# A nanobody against a SnoaL-like protein, round by round

The surface this nanobody covers belongs to a SnoaL-like domain-containing protein from an unclassified Phenylobacterium. It includes a helix with several charged side chains, a hydrophobic pocket lined by strands, and the target's C-terminal helix and tail. All complexes here are computer models, and every binding outcome is a prediction drawn from them, not a measurement.

Target sequence: MSTATLQVPSAQAAMKAAFDRYHVGWETRDAARIASLHSIDSVFLLHDGSPAVVGRENIRRHVEGLFETYPGLAFEPAHRTLFGDGRWVFDYTMVLGSADKKARVKMVDVVDVNAAGEVTRKEVFLDPAEAQAALAGAGLA

Starting nanobody: QVQLVESGGGLVQAGGSLRLSCAASGFIFSINYMAWYRQAPGKEREWVAAINLKTGSTKYADSVKGRFTISRDNAKNTVYLQMNSLKPEDTAVYYCYVWQFLGYWGQGTQVTVSA

Predicted complex (target, then binder):
Amino acid sequence: MSTATLQVPSAQAAMKAAFDRYHVGWETRDAARIASLHSIDSVFLLHDGSPAVVGRENIRRHVEGLFETYPGLAFEPAHRTLFGDGRWVFDYTMVLGSADKKARVKMVDVVDVNAAGEVTRKEVFLDPAEAQAALAGAGLA
Amino acid sequence: QVQLVESGGGLVQAGGSLRLSCAASGFIFSINYMAWYRQAPGKEREWVAAINLKTGSTKYADSVKGRFTISRDNAKNTVYLQMNSLKPEDTAVYYCYVWQFLGYWGQGTQVTVSA
């Protein structure tokens, strides 16, 4: 039943490479680059009750809106990223606001990646009450 | 607390025009970005147009460029979508969307374009 020994070293390394490549666009605020690394029918889902955003072009426009709304958006990784076969789990803090008043929102992404290295599904989990309180404390909500 | 109300939908013949409105209320802080999406029967929601409310900068989907114009009226806290040269493929429920951190959608307004 186990065939893992012939495949395992490449899968985790490939997933880390896909993760690193994907996050360049987030660091450089390049929505087109981010979207280009999603599959054509990719799904983005924020777990706050919002409907999913489906499709590469719709995701590009969604991410553009995020960057337009929050020009100071930054990320602080928790250094607990898990790289699996076809999936990563990324624990981080999203930072919003100015140097004097920052909101920090804890998040976890569960991200599915196909054999071509494209994101096919990205689910973002957070505690909505905690997020709202952080935003309010920073004057952003 | 945030409320988005779309209006202005209806039935129109191909080649006609409609003007959609999205009135926003319940905002404690300035909205910087608003967008229109649409969803045709059996299809996923697709982005149509967006406006940066601070700069006035606009962007459009290729399928609507030159026919649709997004604009704002700051005094009424309202964003508009002027839709000209309408085609049957523009038939959809049109939704406005406000980027807050968590995002917010209106309930939608139906646009039906007959041949």

Residues are numbered sequentially along each chain, not by an antibody scheme. Mutations are always in the binder, and each round is compared with the current lead, the best design so far.

## CDR3 and the pocket

What happens with I28T and F101L together? The binder's I28, in CDR1, rests on target A141, while F101, in CDR3, sits among target Y70, M94, L96, V105, M107, L126 and L135. The pair gives a predicted gain and becomes the current lead. T28 only grazes A141. L101 keeps a backbone hydrogen bond to Y70 and the pocket contacts except L126, which binder L102 picks up along with A131. A smaller side chain may let the loop settle, though neither mutation is tested alone.

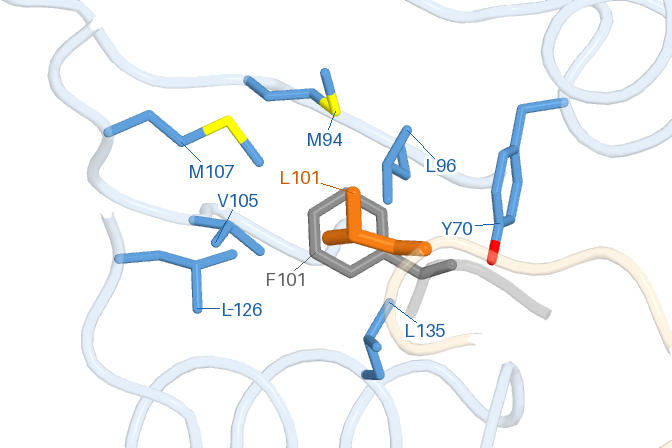
F101L among target Y70, M94, L96, V105 and M107, with the old side chain gray, the new one orange and target residues blue. Dashes in these pictures mark polar contacts in a single prediction; the text counts only contacts that most of the models share.

How does Q100A with L102Y fare? In CDR3, Q100 brushes target T69, Y70, L140 and A141, and L102 lies against target D48, L126, A131, Q132 and L135. The predicted loss is large. No reliable binding arrangement emerges, so crowding by the tyrosine is only a guess.

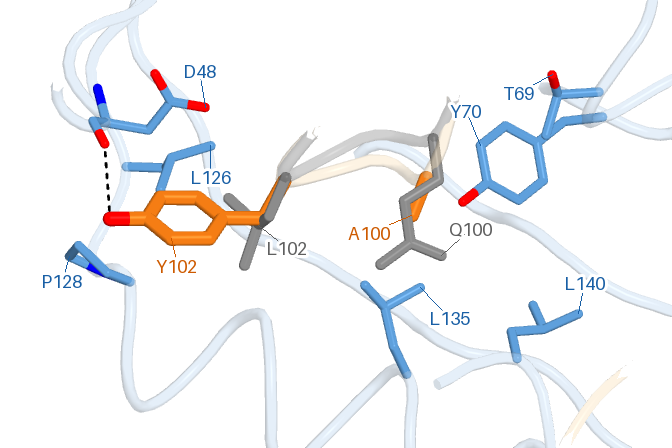
L102Y and Q100A near target D48, T69, Y70, L126 and L135.

What about W99L with L102W? CDR3's W99 covers target H62, G65, L66 and T69, and L102 sits between target D48 and the C-terminal helix. This is expected to reduce affinity sharply. L99 retains only G65 and L66, while W102 gains L46 but gives up L126 and L135. The tryptophan may fit poorly in leucine's place, but either mutation could be responsible.

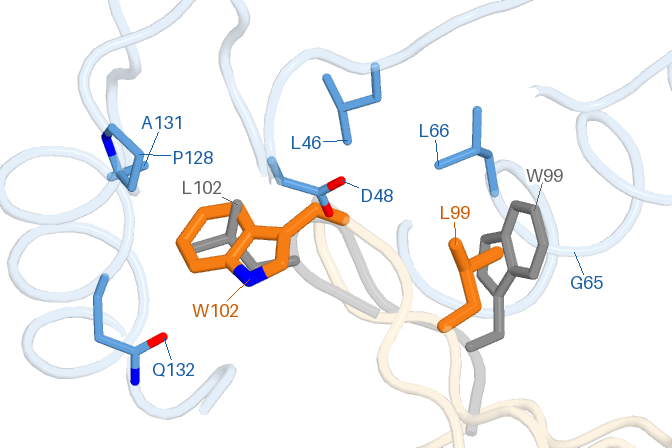
L102W and W99L with target L46, D48, G65, L66, A131 and Q132.

What does Q100R do alone? The glutamine makes only light contact with target T69, Y70 and the tail. The result is a predicted loss. Arginine skims Y70, Q132, L135, L140 and A141 without a firm partner, so it may bring a charge to the interface for little return.

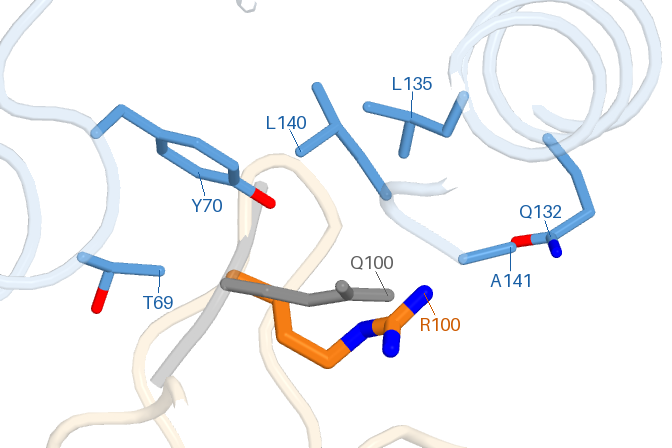
Q100R near target Y70, Q132, L135, L140 and A141.

## The central helix and its neighbors

How do charges from Y33D and L102R affect the complex? CDR1's Y33 lies on target G65 and E68, and L102 has mostly nonpolar neighbors besides target D48. Affinity is expected to fall steeply, and the model finds no dependable placement. Aspartate might repel E68, and arginine might suit leucine's surroundings badly.

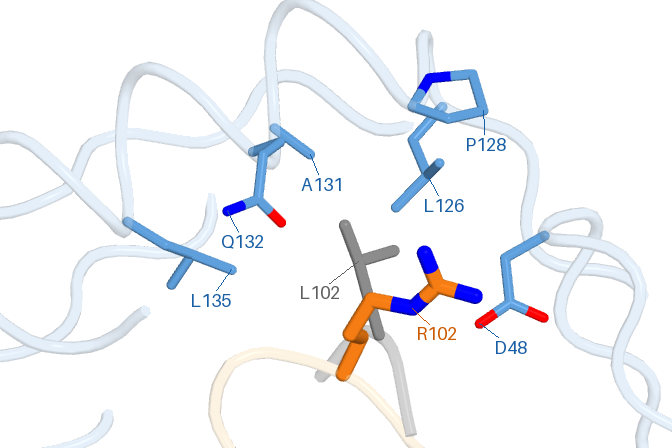
L102R, laid onto the earlier design's pose, near target D48, L126, A131, Q132 and L135.

What follows from N52Y and K59Y in CDR2? N52 hydrogen-bonds to target E68, while K59 forms a salt bridge with target E64 close to the like-charged R61. A large predicted loss follows, with the binder's position left uncertain. Replacing both polar partners of the helix's glutamates with bulky rings is a plausible cause.

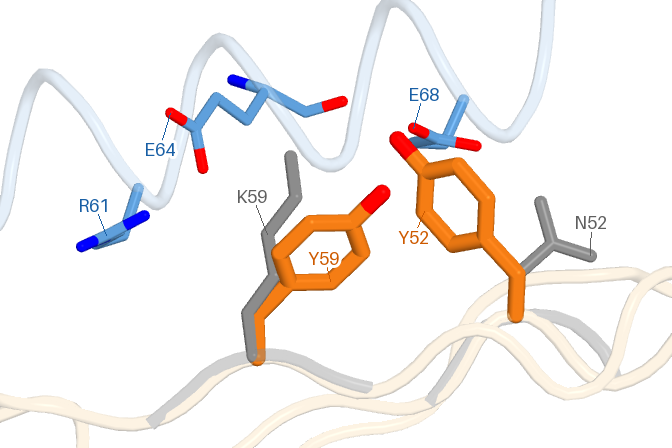
K59Y and N52Y, laid onto the earlier design's pose, beside target R61, E64 and E68.

What does W99P do? The tryptophan spans target H62, G65, L66 and T69. This mutation is expected to enhance affinity greatly, and it joins the current lead. P99 packs against G65 and makes a backbone hydrogen bond to T69. Binder Y97 regains its starting contact with H62, and binder L102 trades L126 for P128 while adding a backbone hydrogen bond to D48. Proline restricts the backbone, so it probably favors a loop shape that fits the target, outweighing the lost aromatic surface.

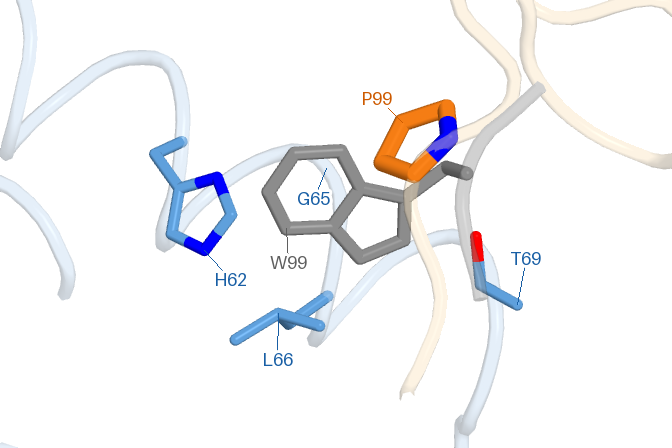
W99P against target H62, G65, L66 and T69.

How does N32K with K59R compare? CDR1's N32 lightly touches target E68 and T69, and K59 pairs with target E64. The outcome is a predicted loss. K32 remains peripheral, and R59 keeps both the salt bridge and the proximity to R61, so the contacts do not explain the decline.

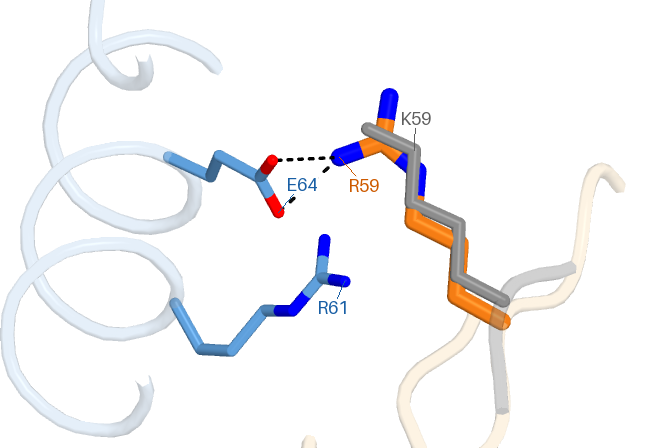
K59R beside target R61 and E64.

## Along CDR3 and CDR1

What comes of T28V and L102V? T28 grazes target A141, while L102 holds its backbone bond to target D48 and nestles against P128, A131, Q132 and L135. The pair is expected to reduce affinity substantially. V28 changes little, and binder N32 gains a hydrogen bond to E68's backbone, but V102 loses its hydrogen bond and hardly meets its neighbors. Valine is probably too short here, although it is not tested separately.

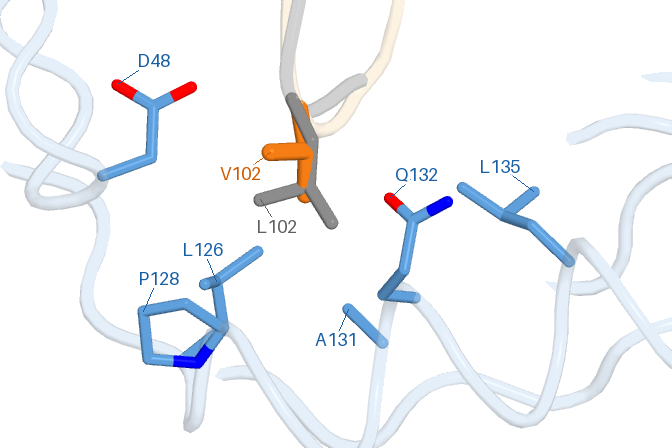
L102V near target D48, P128, A131, Q132 and L135.

What is the effect of Y97D? This tyrosine, at the base of CDR3, leans on target H62. The predicted loss is large, and no convincing complex forms in the model. Aspartate removes the ring and adds a charge, which may disrupt both that contact and the support for the loop.

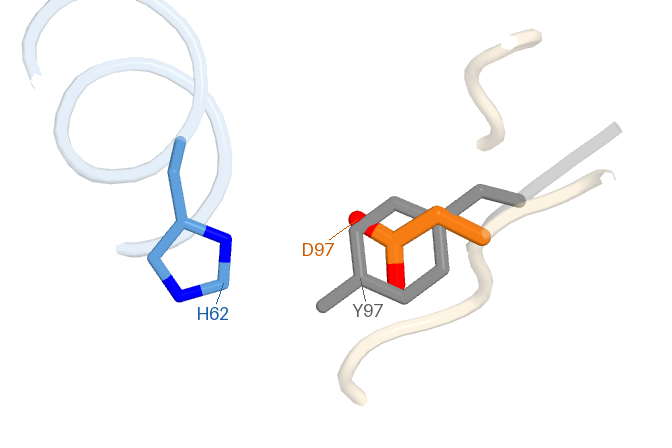
Y97D beside target H62.

How do Y33A and L101F fare? Y33 covers target G65 and E68, and L101 now contacts target L96, V105 and M107. Together they bring a predicted loss. A33 scarcely reaches the helix, and binder N52 loses its bond to E68. F101 adds packing with L46, Y70 and M94 but leaves V105. The weakened hold on the helix may outweigh anything added in the pocket.

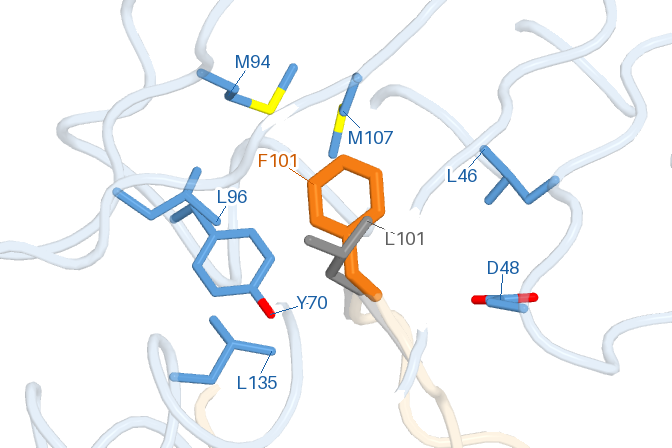
L101F among target L46, Y70, M94, L96 and M107.

What if Y33N accompanies P99L? Both original residues rest on target G65, with Y33 also meeting E68 and P99 bonding to T69 through its backbone. Affinity is expected to drop markedly. With no trustworthy arrangement to inspect, losing proline's constraint is a likely reason, and the missing tyrosine may contribute.

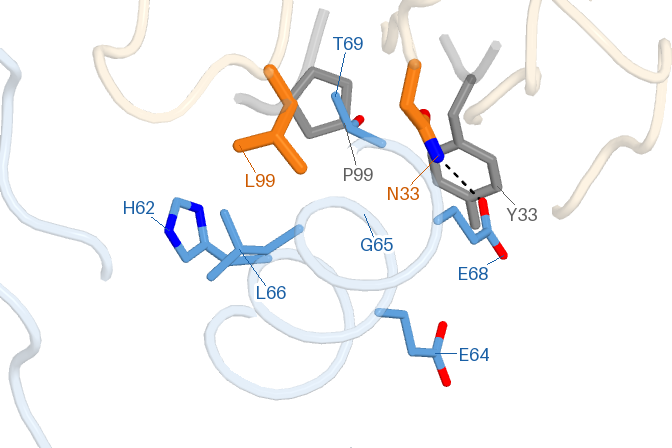
P99L and Y33N along target H62, G65, L66, E68 and T69.

What do F29S and G103Y change? CDR1's F29 lies on target L140 and A141, while CDR3's G103 just brushes target D48. They give a predicted loss. S29 barely reaches the tail. Y103 packs against L46, S50 and H62 and hydrogen-bonds to H62 and, through its backbone, D48. Binder N32 and Y97 also gain hydrogen bonds, but L102 loses its bond to D48. The new contacts may come at the cost of the loop's fit.

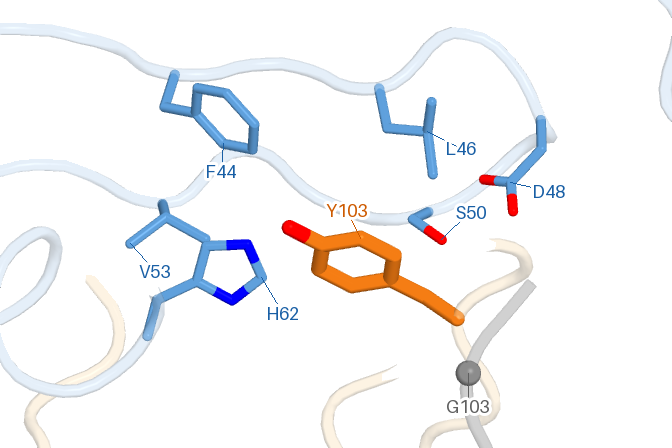
G103Y among target L46, D48, S50 and H62.

How does Y97L with L101R turn out? Y97 meets target H62, and L101 occupies the pocket at target L96, V105 and M107. A large predicted loss results, and the binder has no well-defined placement. Burying arginine among nonpolar residues is likely costly, and removing the ring at 97 may add to that.

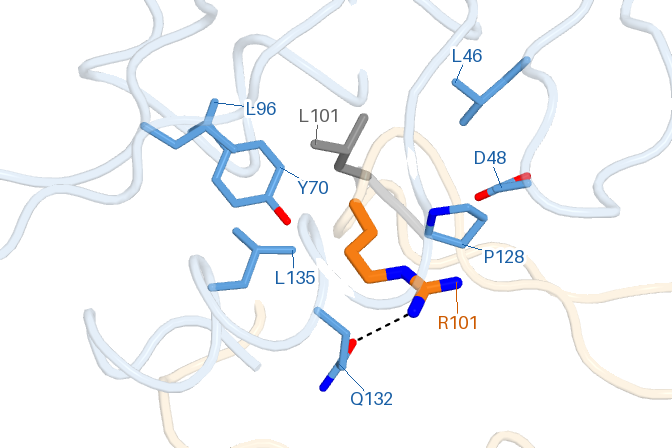
L101R near target L46, Y70, L96 and L135.

## The tail and the interface edge

What happens when K54D accompanies Q100R? CDR2's K54 has no consistent target contact, and Q100 now packs against target Y70. The pair is expected to enhance affinity and becomes the current lead. D54 stays out of steady contact, while R100 keeps Y70 and hydrogen-bonds to the backbone of target L140. Binder N32 also bonds to E68's backbone. Q100R was unfavorable earlier, so P99 may have repositioned it, though K54D could also account for the difference.

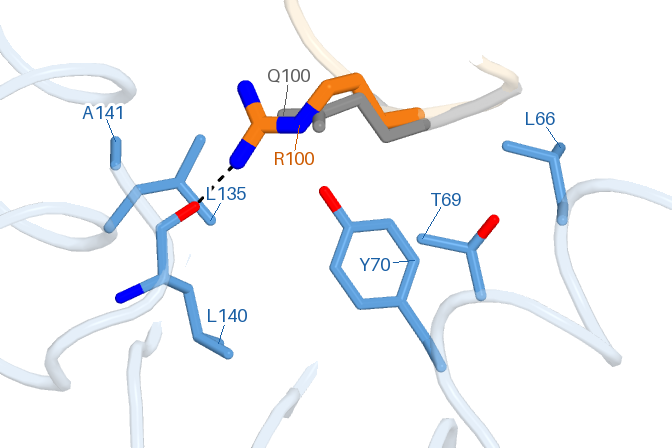
Q100R with target T69, Y70, L140 and A141.

What about F29S with Y33V? F29 covers target L140 and A141, and Y33 covers target G65 and E68. Predicted affinity is essentially unchanged, so the current lead stays. S29 hydrogen-bonds to A141's backbone, and V33 keeps E68. Binder N32 and N52 lose their bonds to E68 and R100 leaves Y70, but L101 gains target L135 and L102 gains target L126. These changes may roughly cancel.

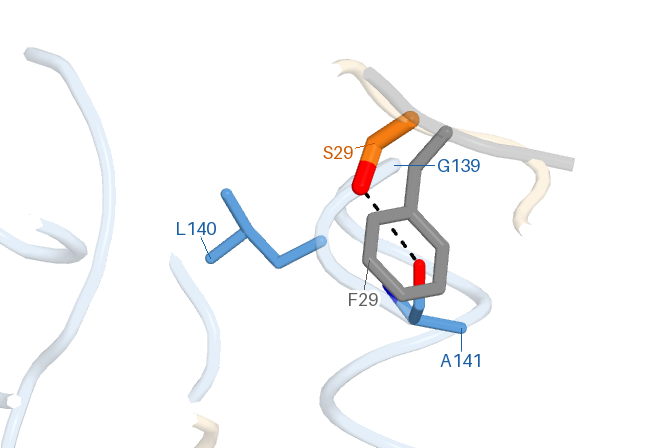
F29S beside target G139, L140 and A141.

How do Y33P and N52R compare? Y33 rests on target G65 and E68, and N52 hydrogen-bonds to that glutamate. The pair is expected to reduce affinity. P33 contacts G65, E68 and T69, while R52 only packs against E68. Binder K59 gains a salt bridge to E68, but N32 loses its bond and F29 leaves the tail, suggesting that CDR1 is displaced.

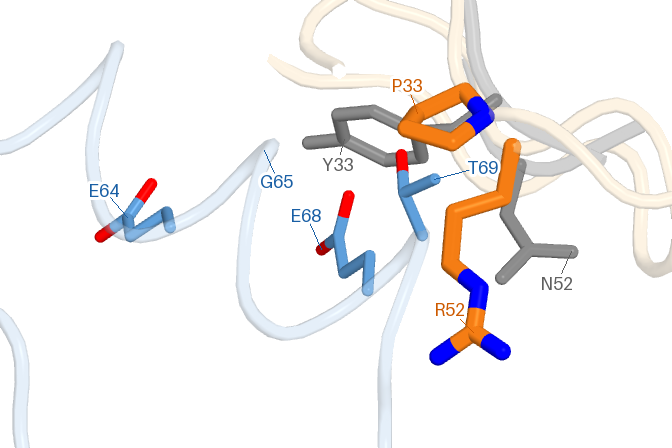
Y33P and N52R along target E64, G65, E68 and T69.

## The whole interface

The best design carries I28T, K54D, W99P, Q100R and F101L. It shows a large predicted gain over the start, with a confidently modeled interface.

Final nanobody: QVQLVESGGGLVQAGGSLRLSCAASGFTFSINYMAWYRQAPGKEREWVAAINLDTGSTKYADSVKGRFTISRDNAKNTVYLQMNSLKPEDTAVYYCYVPRLLGYWGQGTQVTVSA

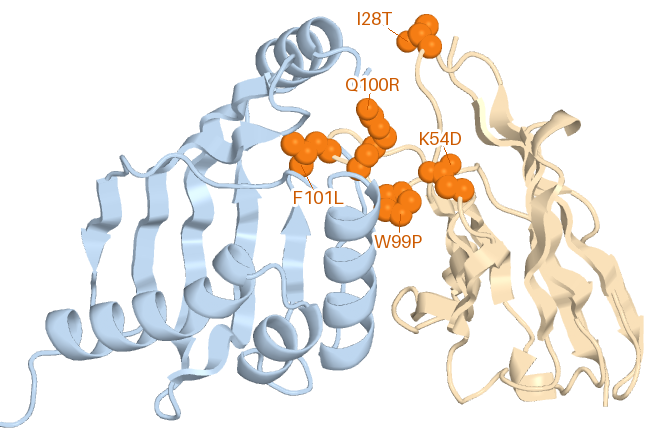
The final complex, with the target pale blue, the binder pale orange and side chains that differ from the start as orange spheres.

The predictions favor an interface centered on CDR3. Proline at binder position 99, over target G65 and T69, has the clearest support, followed by keeping tyrosine at 97 against target H62. Leucine suits 101 in the pocket of target L96, V105 and M107, and 102 between target D48 and the C-terminal helix. Arginine at 100 is favored only in the design that also has P99 and D54.

Around this core, the models favor keeping binder N52 and K59 as polar partners for target E68 and E64, while framework R45 and W47 make backbone bonds to target N58. Binder positions 29 and 33 tolerate some change, since serine and valine together are neutral. The predictions argue against aspartate at 97 and, from paired mutations only, against arginine at 101 or 102, an aromatic or shorter side chain at 102, and tyrosines at 52 and 59.